# Fitting a minibinder to the PO24 protein

The binder covers a largely hydrophobic surface of the PO24 protein from Nephila pilipes, formed by helices and neighbouring strands and dotted with charged residues.

Target sequence, possibly one domain of the protein: MVLTKKSGEVFVIDFTVAFEDRLTSFANARQGKIDKYLPIVEHLRREGKVAHVDAIVVGSLGSWDPSNDAALAQMGVSKKYAKLMRKLICLDTIRWSRDIYIQHLTDKKQY

Starting minibinder, 72 residues: QRIELVLDPAESPEERARQFRRLAEVFARAERGRRRGRLSLAQRIALMLAFASLPGFKDSEIDFVRAYFERN

Modelled complex:
């Protein structure tokens, strides 16, 4: 996602769900997205723009990566709205994970 | 998954509410060709960030955003 604020600042932000199976899973997922989109940010910076790259990382069981808070703050998201976003995003991720599990069971029954 | 939005400042709460509805409709139109017509997980998060990036977005508008995402 590419967001341009009124100030002209550009944020290249992606979202990912990481499995909650390793201590480094969130950091690795975040870095993978940063590395993937860094060339776009470098291009924007060569054009003279102030540009940022980051990611929102959530665990498949609904865990919130604390590093998300810094990403939201850098974008200018208020603490109050960031609290709502955390709640909604974690719930949506849990629902998404459940829907994948239900789809798997349904596909097995359809054979 | 790349959504670029440039939004004008809202001068009133009524204009802000119209901007919110326009944003939600843009995302919903993008999903209409998909099964069930619902926003994806990634699109819901992008919409939440777009609302936060609206010029003059206020804490008083948070309840409207909550109601939208809980309803949809």
């Amino acid at each position: 996602m590419v967001l341009t604020k009124k100030s002209g600042e550009v944020f290249v932000i992606d979202f990912t769900v990481a499995f909650e199976d390793r201590l480094t899973s969130f950091a690795n997922a975040r870095q993978g997205k940063i590395d993937k989109y860094l060339p776009i940010v470098e291009h924007l910076r060569r054009e003279g723009k102030v540009a940022h790259v980051d990611a929102i990382v959530v665990g498949s069981l609904g865990s919130w990566d604390p590093s998300n808070d810094a990403a939201l703050a850098q974008m200018g998201v208020s603490k109050k709205y960031a609290k709502l976003m955390r709640k909604l995003i974690c719930l949506d991720t849990i629902r998404w994970s459940r829907d994948i599990y239900i789809q798997h069971l349904t596909d097995k029954k359809q054979y | 998954q790349r959504i670029e939005l440039v939004l004008d400042p809202a001068e009133s709460p009524e204009e802000r509410a119209r901007q919110f509805r326009r944003l939600a409709e843009v995302f919903a139109r993008a999903e209409r060709g998909r099964r069930r017509g619902r926003l994806s997980l990634a699109q819901r998060i992008a919409l939440m960030l777009a609302f936060a990036s609206l010029p003059g977005f206020k804490d008083s508008e948070i309840d409207f955003v909550r109601a939208y995402f809980e309803r949809n």

All structures and binding outcomes here are computed, not measured. Each round mutates the working design, meaning the best binder so far, and is compared with it.

## Round 1

How would L41P/L49E change the interaction with the target? It is predicted to weaken it greatly.

In the binder's second helix, L41 rests against target F15, D92 and W96, and L49 against target M1, M75 and M85. The variant cannot be placed reliably. Proline probably distorts the helix, while glutamate brings charge among greasy methionines.

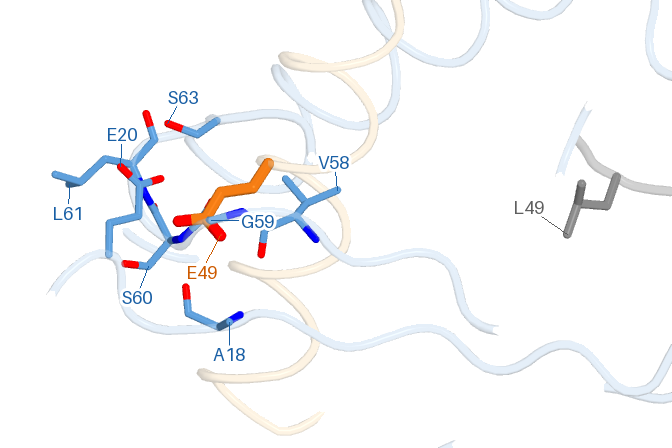
L49E, with the variant overlaid on the earlier pose, shows the old side chain in gray, the new in orange and target residues including A18, E20 and L61 in blue. Each close-up shows one of several predicted models, with close polar atoms joined by dashes; a bond that most other predictions lack is treated as absent in the text.

## Round 2

Does I45T/F51G/F69L bind less or more avidly than the working design? Far less avidly, by prediction.

Binder I45 meets target F15 and I89, binder F51 grazes target Y81, and binder F69 covers target L88. All three shrink, and the loss of hydrophobic surface may explain why no convincing complex emerges.

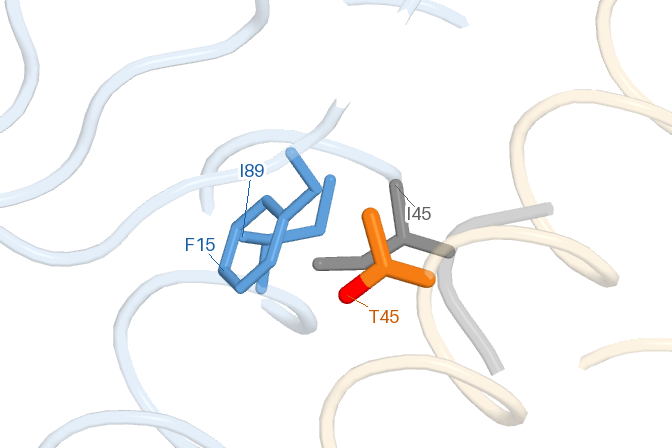
I45T is shown with target F15 and I89.

## Round 3

Is binding diminished in the A46M/S53Y/F57M variant? No, predicted binding is about the same, and the mutations are not kept.

Binder positions 46 and 57 still touch target M1 and Y81, respectively. The new tyrosine lies against target L3 and K5, where serine only brushed L3. Binder D59 trades its hydrogen bond to target S78 for a salt bridge to K80, and binder I62 leaves target L84. Gains and losses may cancel.

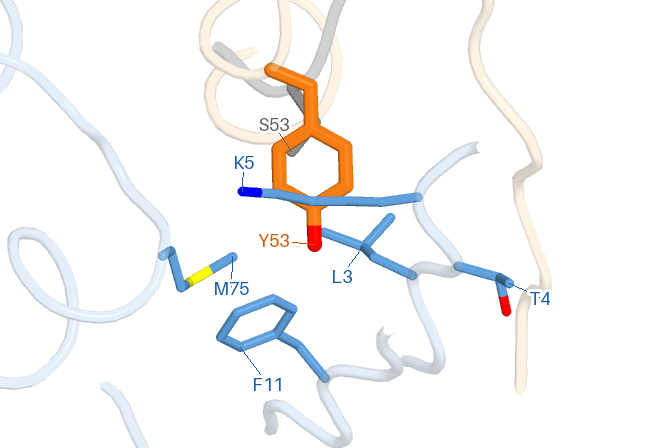
S53Y is shown with target L3, K5 and their neighbours.

## Round 4

What would E4A/R44Q/A46Q do to the interaction? It would weaken it sharply in the model.

Binder R44 forms a salt bridge with target D92, which neutral glutamine cannot replace. That could explain the lack of a dependable pose, but binder A46, against target M1, and binder E4, skimming target V2, change too.

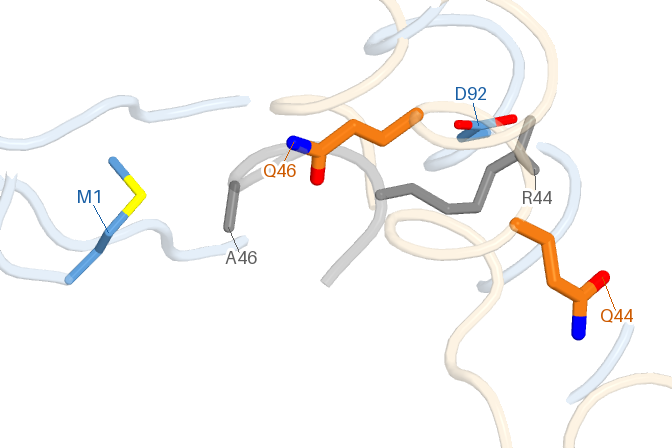
A46Q and R44Q are overlaid on the earlier pose beside target M1 and D92.

## Round 5

Would E4F/A42L/M48I hold the target less or more avidly? Much less avidly, the prediction says.

Binder M48 nestles among target M85, L88 and I89 and makes a backbone hydrogen bond to Y81, whereas binder E4 and A42 have little or no contact. The variant's placement is uncertain; branched isoleucine may fit poorly where flexible methionine lies.

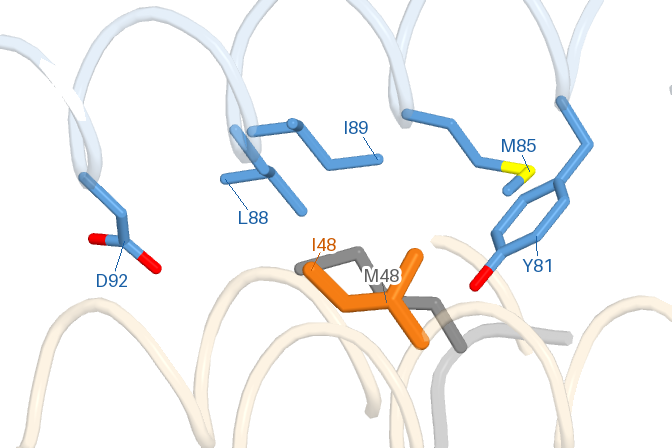
M48I is shown with target Y81, M85, L88 and I89.

## Round 6

Does M48K/I62N diminish binding? Yes, predicted binding falls steeply.

Lysine puts a charge at the hydrophobic site of binder M48. Asparagine replaces I62 of the third helix, which leans on target K80, Y81 and L84. No credible complex results, plausibly because two greasy contacts turn polar together.

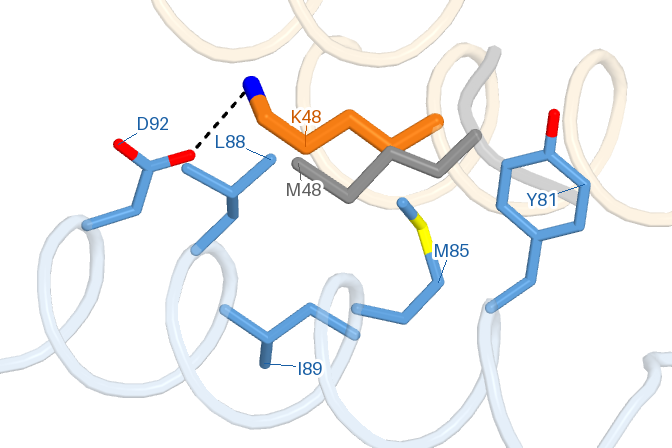
M48K appears beside target M85, L88, I89 and D92.

## Round 7

How would I45Y/M48L/L49F affect the interaction? It is expected to weaken it severely.

These three binder positions span target F15, I89, L88, M85, M75 and M1. The replacements are largely hydrophobic, yet the variant finds no trustworthy pose. This suggests that shape matters too, with two added rings perhaps crowding the site.

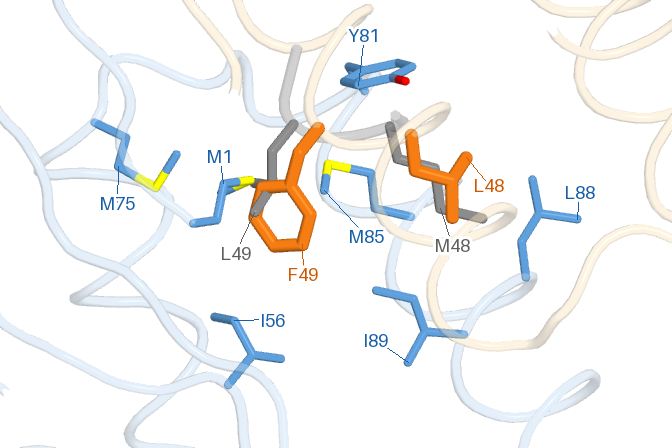
L49F and M48L are shown with target residues including M1, M75, M85 and L88.

## Round 8

Is L41V/L49E/I62V a less or more avid binder? Far less avid, as modelled.

Valine shortens the binder side chains facing target W96 and L84, and glutamate again replaces the leucine among the target's methionines. The binding arrangement is unresolved. Burying a charge is a likely cost, though it is not tested alone.

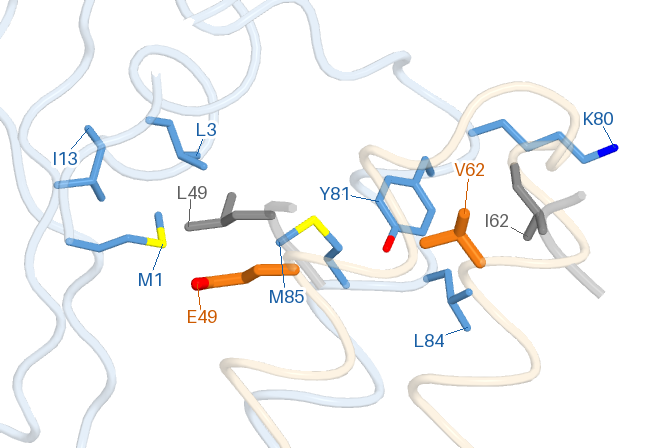
L49E and I62V are overlaid on the earlier pose near target M1, Y81, L84 and M85.

## Round 9

Is binding diminished with A52G/S53A/E61D? No, it is predicted to be enhanced, and this becomes the working design.

Binder A52 presses on target Y81, whereas glycine only skims G76, V77 and Y81. Binder S53 grazes target L3; alanine also lightly reaches K5, M75 and V77. Binder position 61 has no steady contact either way, and binder D59 loses its hydrogen bond to target S78. Smaller side chains may let the helix settle closer, but the contacts do not clearly explain the gain.

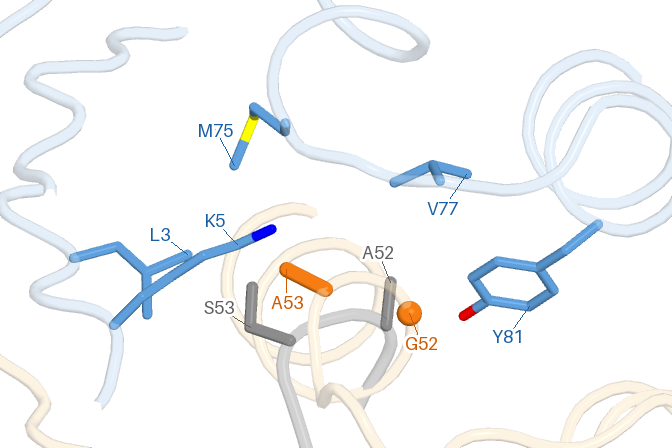
A52G and S53A are shown with target L3, K5, M75, V77 and Y81.

## Round 10

How would I62V/R66L alter the interaction? It would weaken it, according to the prediction.

Binder position 62 still meets target K80, Y81 and L84, and position 66 still meets L84. With the same partners before and after, the contacts leave the decline unexplained.

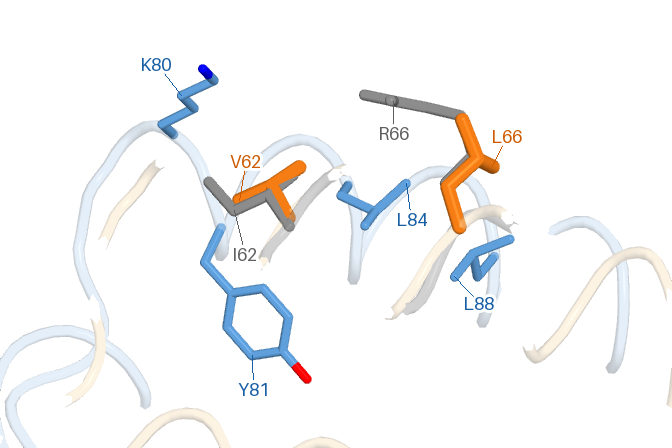
I62V and R66L are shown with target K80, Y81, L84 and L88.

## Round 11

Does E4R/L5F bind less or more avidly? About equally avidly in the model, so the working design stands.

On the binder's strand, position 4 touches target V2 either way. Binder L5 contacts target L3 and shares a backbone hydrogen bond with T4; phenylalanine adds M1 and bonds to V2 instead. Binder D59 regains its bond to target S78. Pairing through the backbone may make this strand tolerant of different side chains.

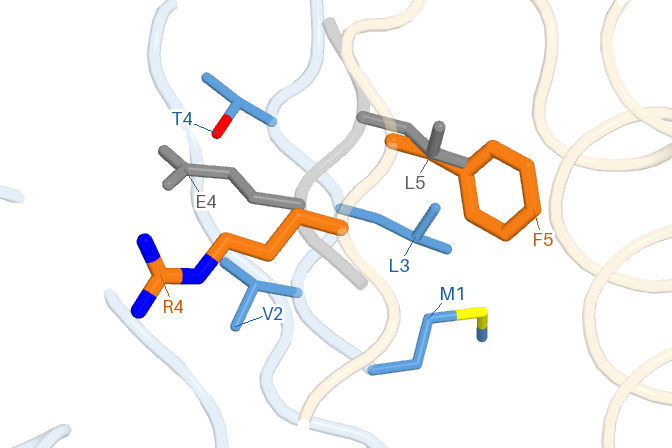
L5F and E4R are shown with target M1, V2, L3 and T4.

## Round 12

Is binding reduced in the P9A/A46S/L49E variant? Yes, computed binding is greatly reduced.

Binder P9 hardly reaches target K6, but binder A46 and L49 both lie against target M1. Making that pair polar probably spoils the fit to the methionine patch, and the variant has no well-defined position.

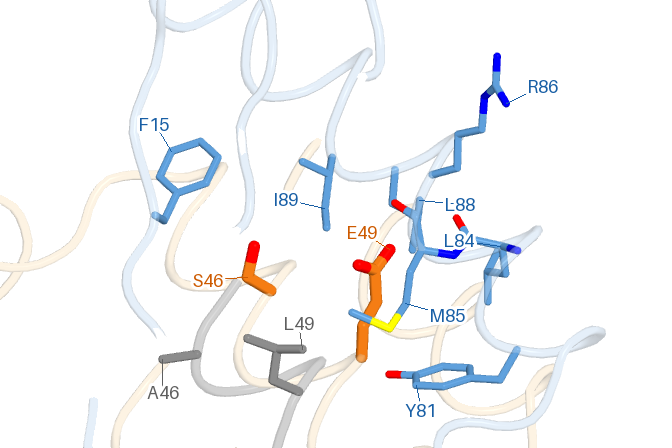
L49E and A46S are overlaid on the earlier pose with target residues including F15, M85 and I89.

## Round 13

What would I45A/L49E/A53P do to binding? It is predicted to weaken it drastically.

Alanine removes most of the side chain touching target F15 and I89, glutamate charges the methionine-facing position, and proline may bend the binder's helix near target V77. Any of these could account for the unreliable docking.

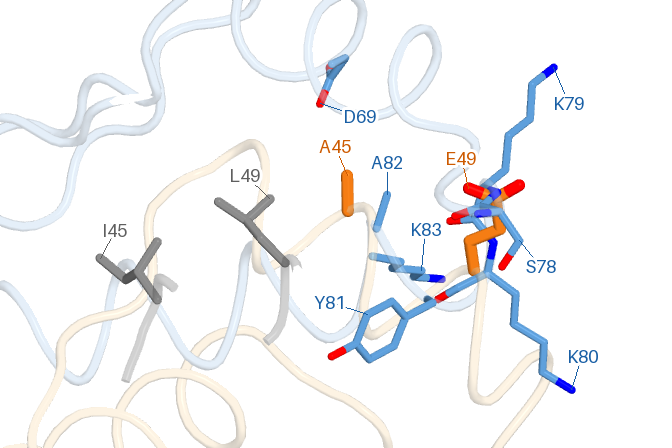
L49E and I45A are overlaid on the earlier pose with target residues including S78, K80 and Y81.

## Round 14

Would M48V/G52Y bind less or more avidly? Far less avidly, by computation.

Valine probably lacks the reach of binder M48 toward target M85, L88 and I89. Tyrosine adds a large ring where binder G52 just clears target V77 and Y81. A gap beside a clash could explain why no convincing pose appears.

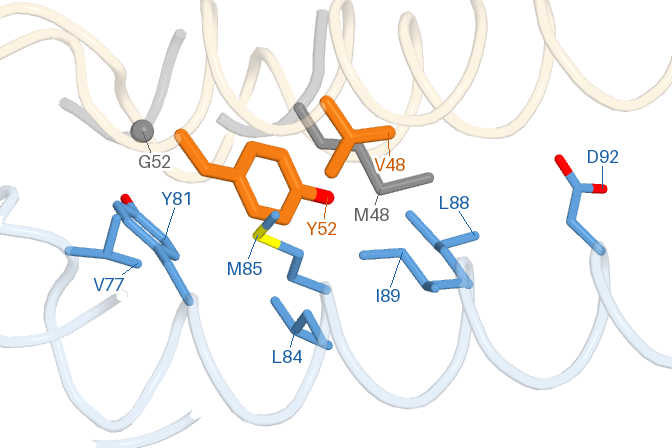
M48V and G52Y are shown with target V77, Y81, M85 and nearby residues.

## Round 15

Does A28E/L49I diminish binding? No, predicted binding improves, and both mutations join the working design.

Binder I49 keeps leucine's contacts with target M1 and M75 but gives up M85. Position 28, in the binder's first helix, has no steady contact before or after. Binder R44 and V65 also lose packing against target D92 and L84, respectively. Isoleucine may suit the patch better, but these contacts do not explain the gain, and neither mutation is tested alone.

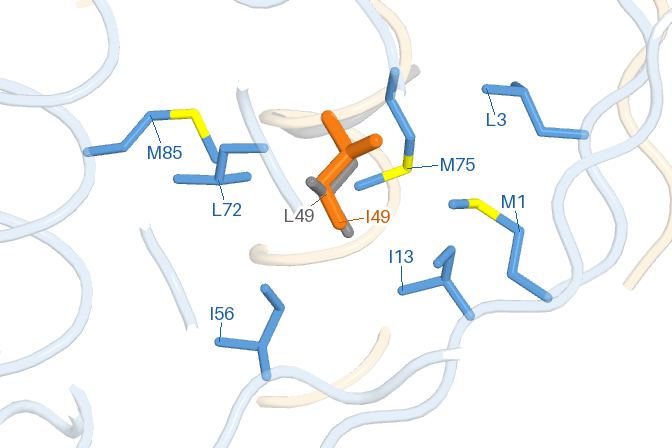
L49I is shown with target residues including M1, M75 and M85.

## Round 16

How would R2K/R66K/F69L change the interaction? It would weaken it greatly, as modelled.

Binder K2 touches target V2 more fully than arginine does, and binder K66 stays on target L84. Binder L69, however, scarcely reaches target L88, which phenylalanine covers. Losing the ring is a plausible cause, though not an isolated one.

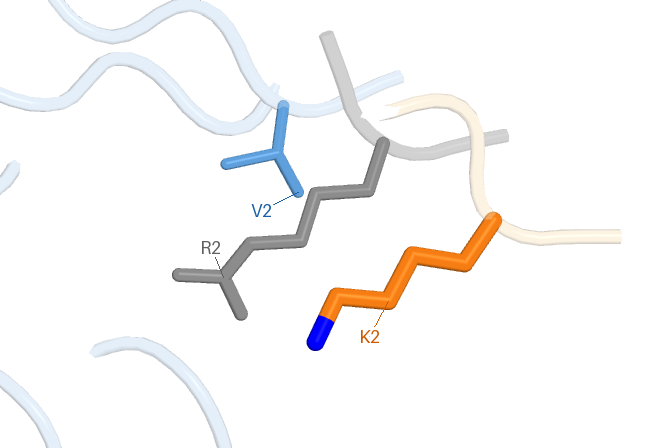
R2K is shown beside target V2, with the old binder overlaid on the new pose.

## Round 17

Is L41A/E70M less or more avid than the working design? It is expected to be far less avid.

Binder L41 spans target F15, D92 and W96, while alanine merely brushes W96. Binder M70 gains a faint touch on target L88, and binder R44 again lies against target D92, but these apparently cannot make up for the leucine.

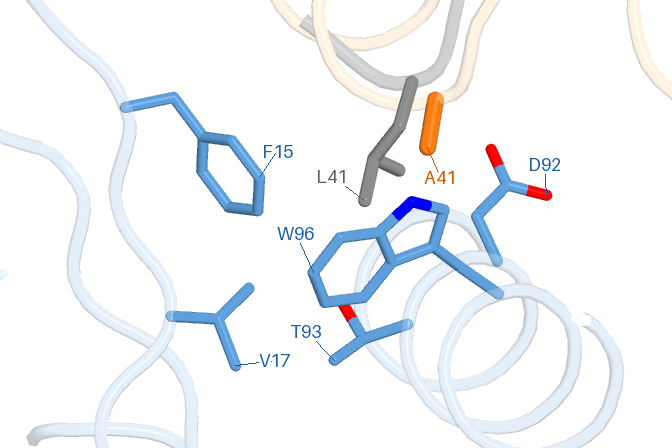
L41A is shown with target F15, V17, D92, T93 and W96.

## Round 18

Is binding diminished in the R2A/I45K/M48Q variant? Yes, heavily, in the prediction.

Binder R2 only grazes target V2, but binder I45 and M48 together cover target F15, M85, L88 and I89. A charge and an amide are probably costly to bury there, and the variant cannot be positioned with confidence.

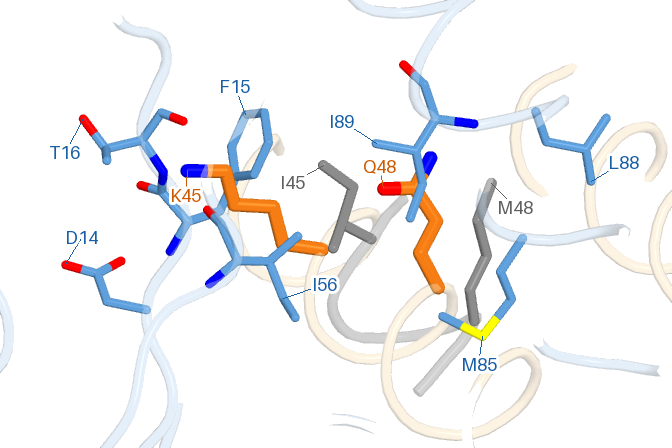
M48Q and I45K are overlaid on the earlier pose near target F15, M85, L88 and I89.

## What does this target want from a binder?

The best design is the one from round 15, carrying A28E/L49I/A52G/S53A/E61D. It is predicted to bind far better than the start, with a confidently modelled interface.

Its sequence: QRIELVLDPAESPEERARQFRRLAEVFERAERGRRRGRLSLAQRIALMIAFGALPGFKDSDIDFVRAYFERN

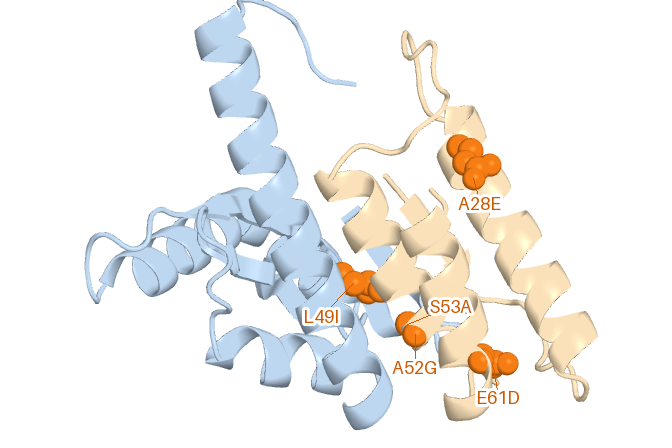
The final complex shows the target in pale blue, the binder in pale orange and side chains that differ from the start as orange spheres.

The predictions favor a hydrophobic face on the binder's second helix: L41 against target F15 and W96, I45 against target F15 and I89, M48 among target M85, L88 and I89, and I49 against target M1 and M75. Alongside, binder R44 pairs with target D92. Small residues at binder positions 52 and 53 are favored in combination, although 53 also accommodates tyrosine in one variant.

Two flanks complete the modelled interface. Binder F57, I62, V65, R66 and F69 cover the target helix bearing Y81, L84 and L88, and binder D59 hydrogen-bonds to target S78. Binder Q1, I3 and L5 pair through the backbone with target V2, T4 and K6, and binder D8 forms a salt bridge with that lysine.

The predictions disfavor variants with polar or aromatic residues at binder positions 45 and 49, any tested replacement of M48, smaller side chains at 41, 62 or 69, a neutral residue at 44, bulk at 52, or proline in the second helix. Because every round combines mutations, each of these preferences is an inference.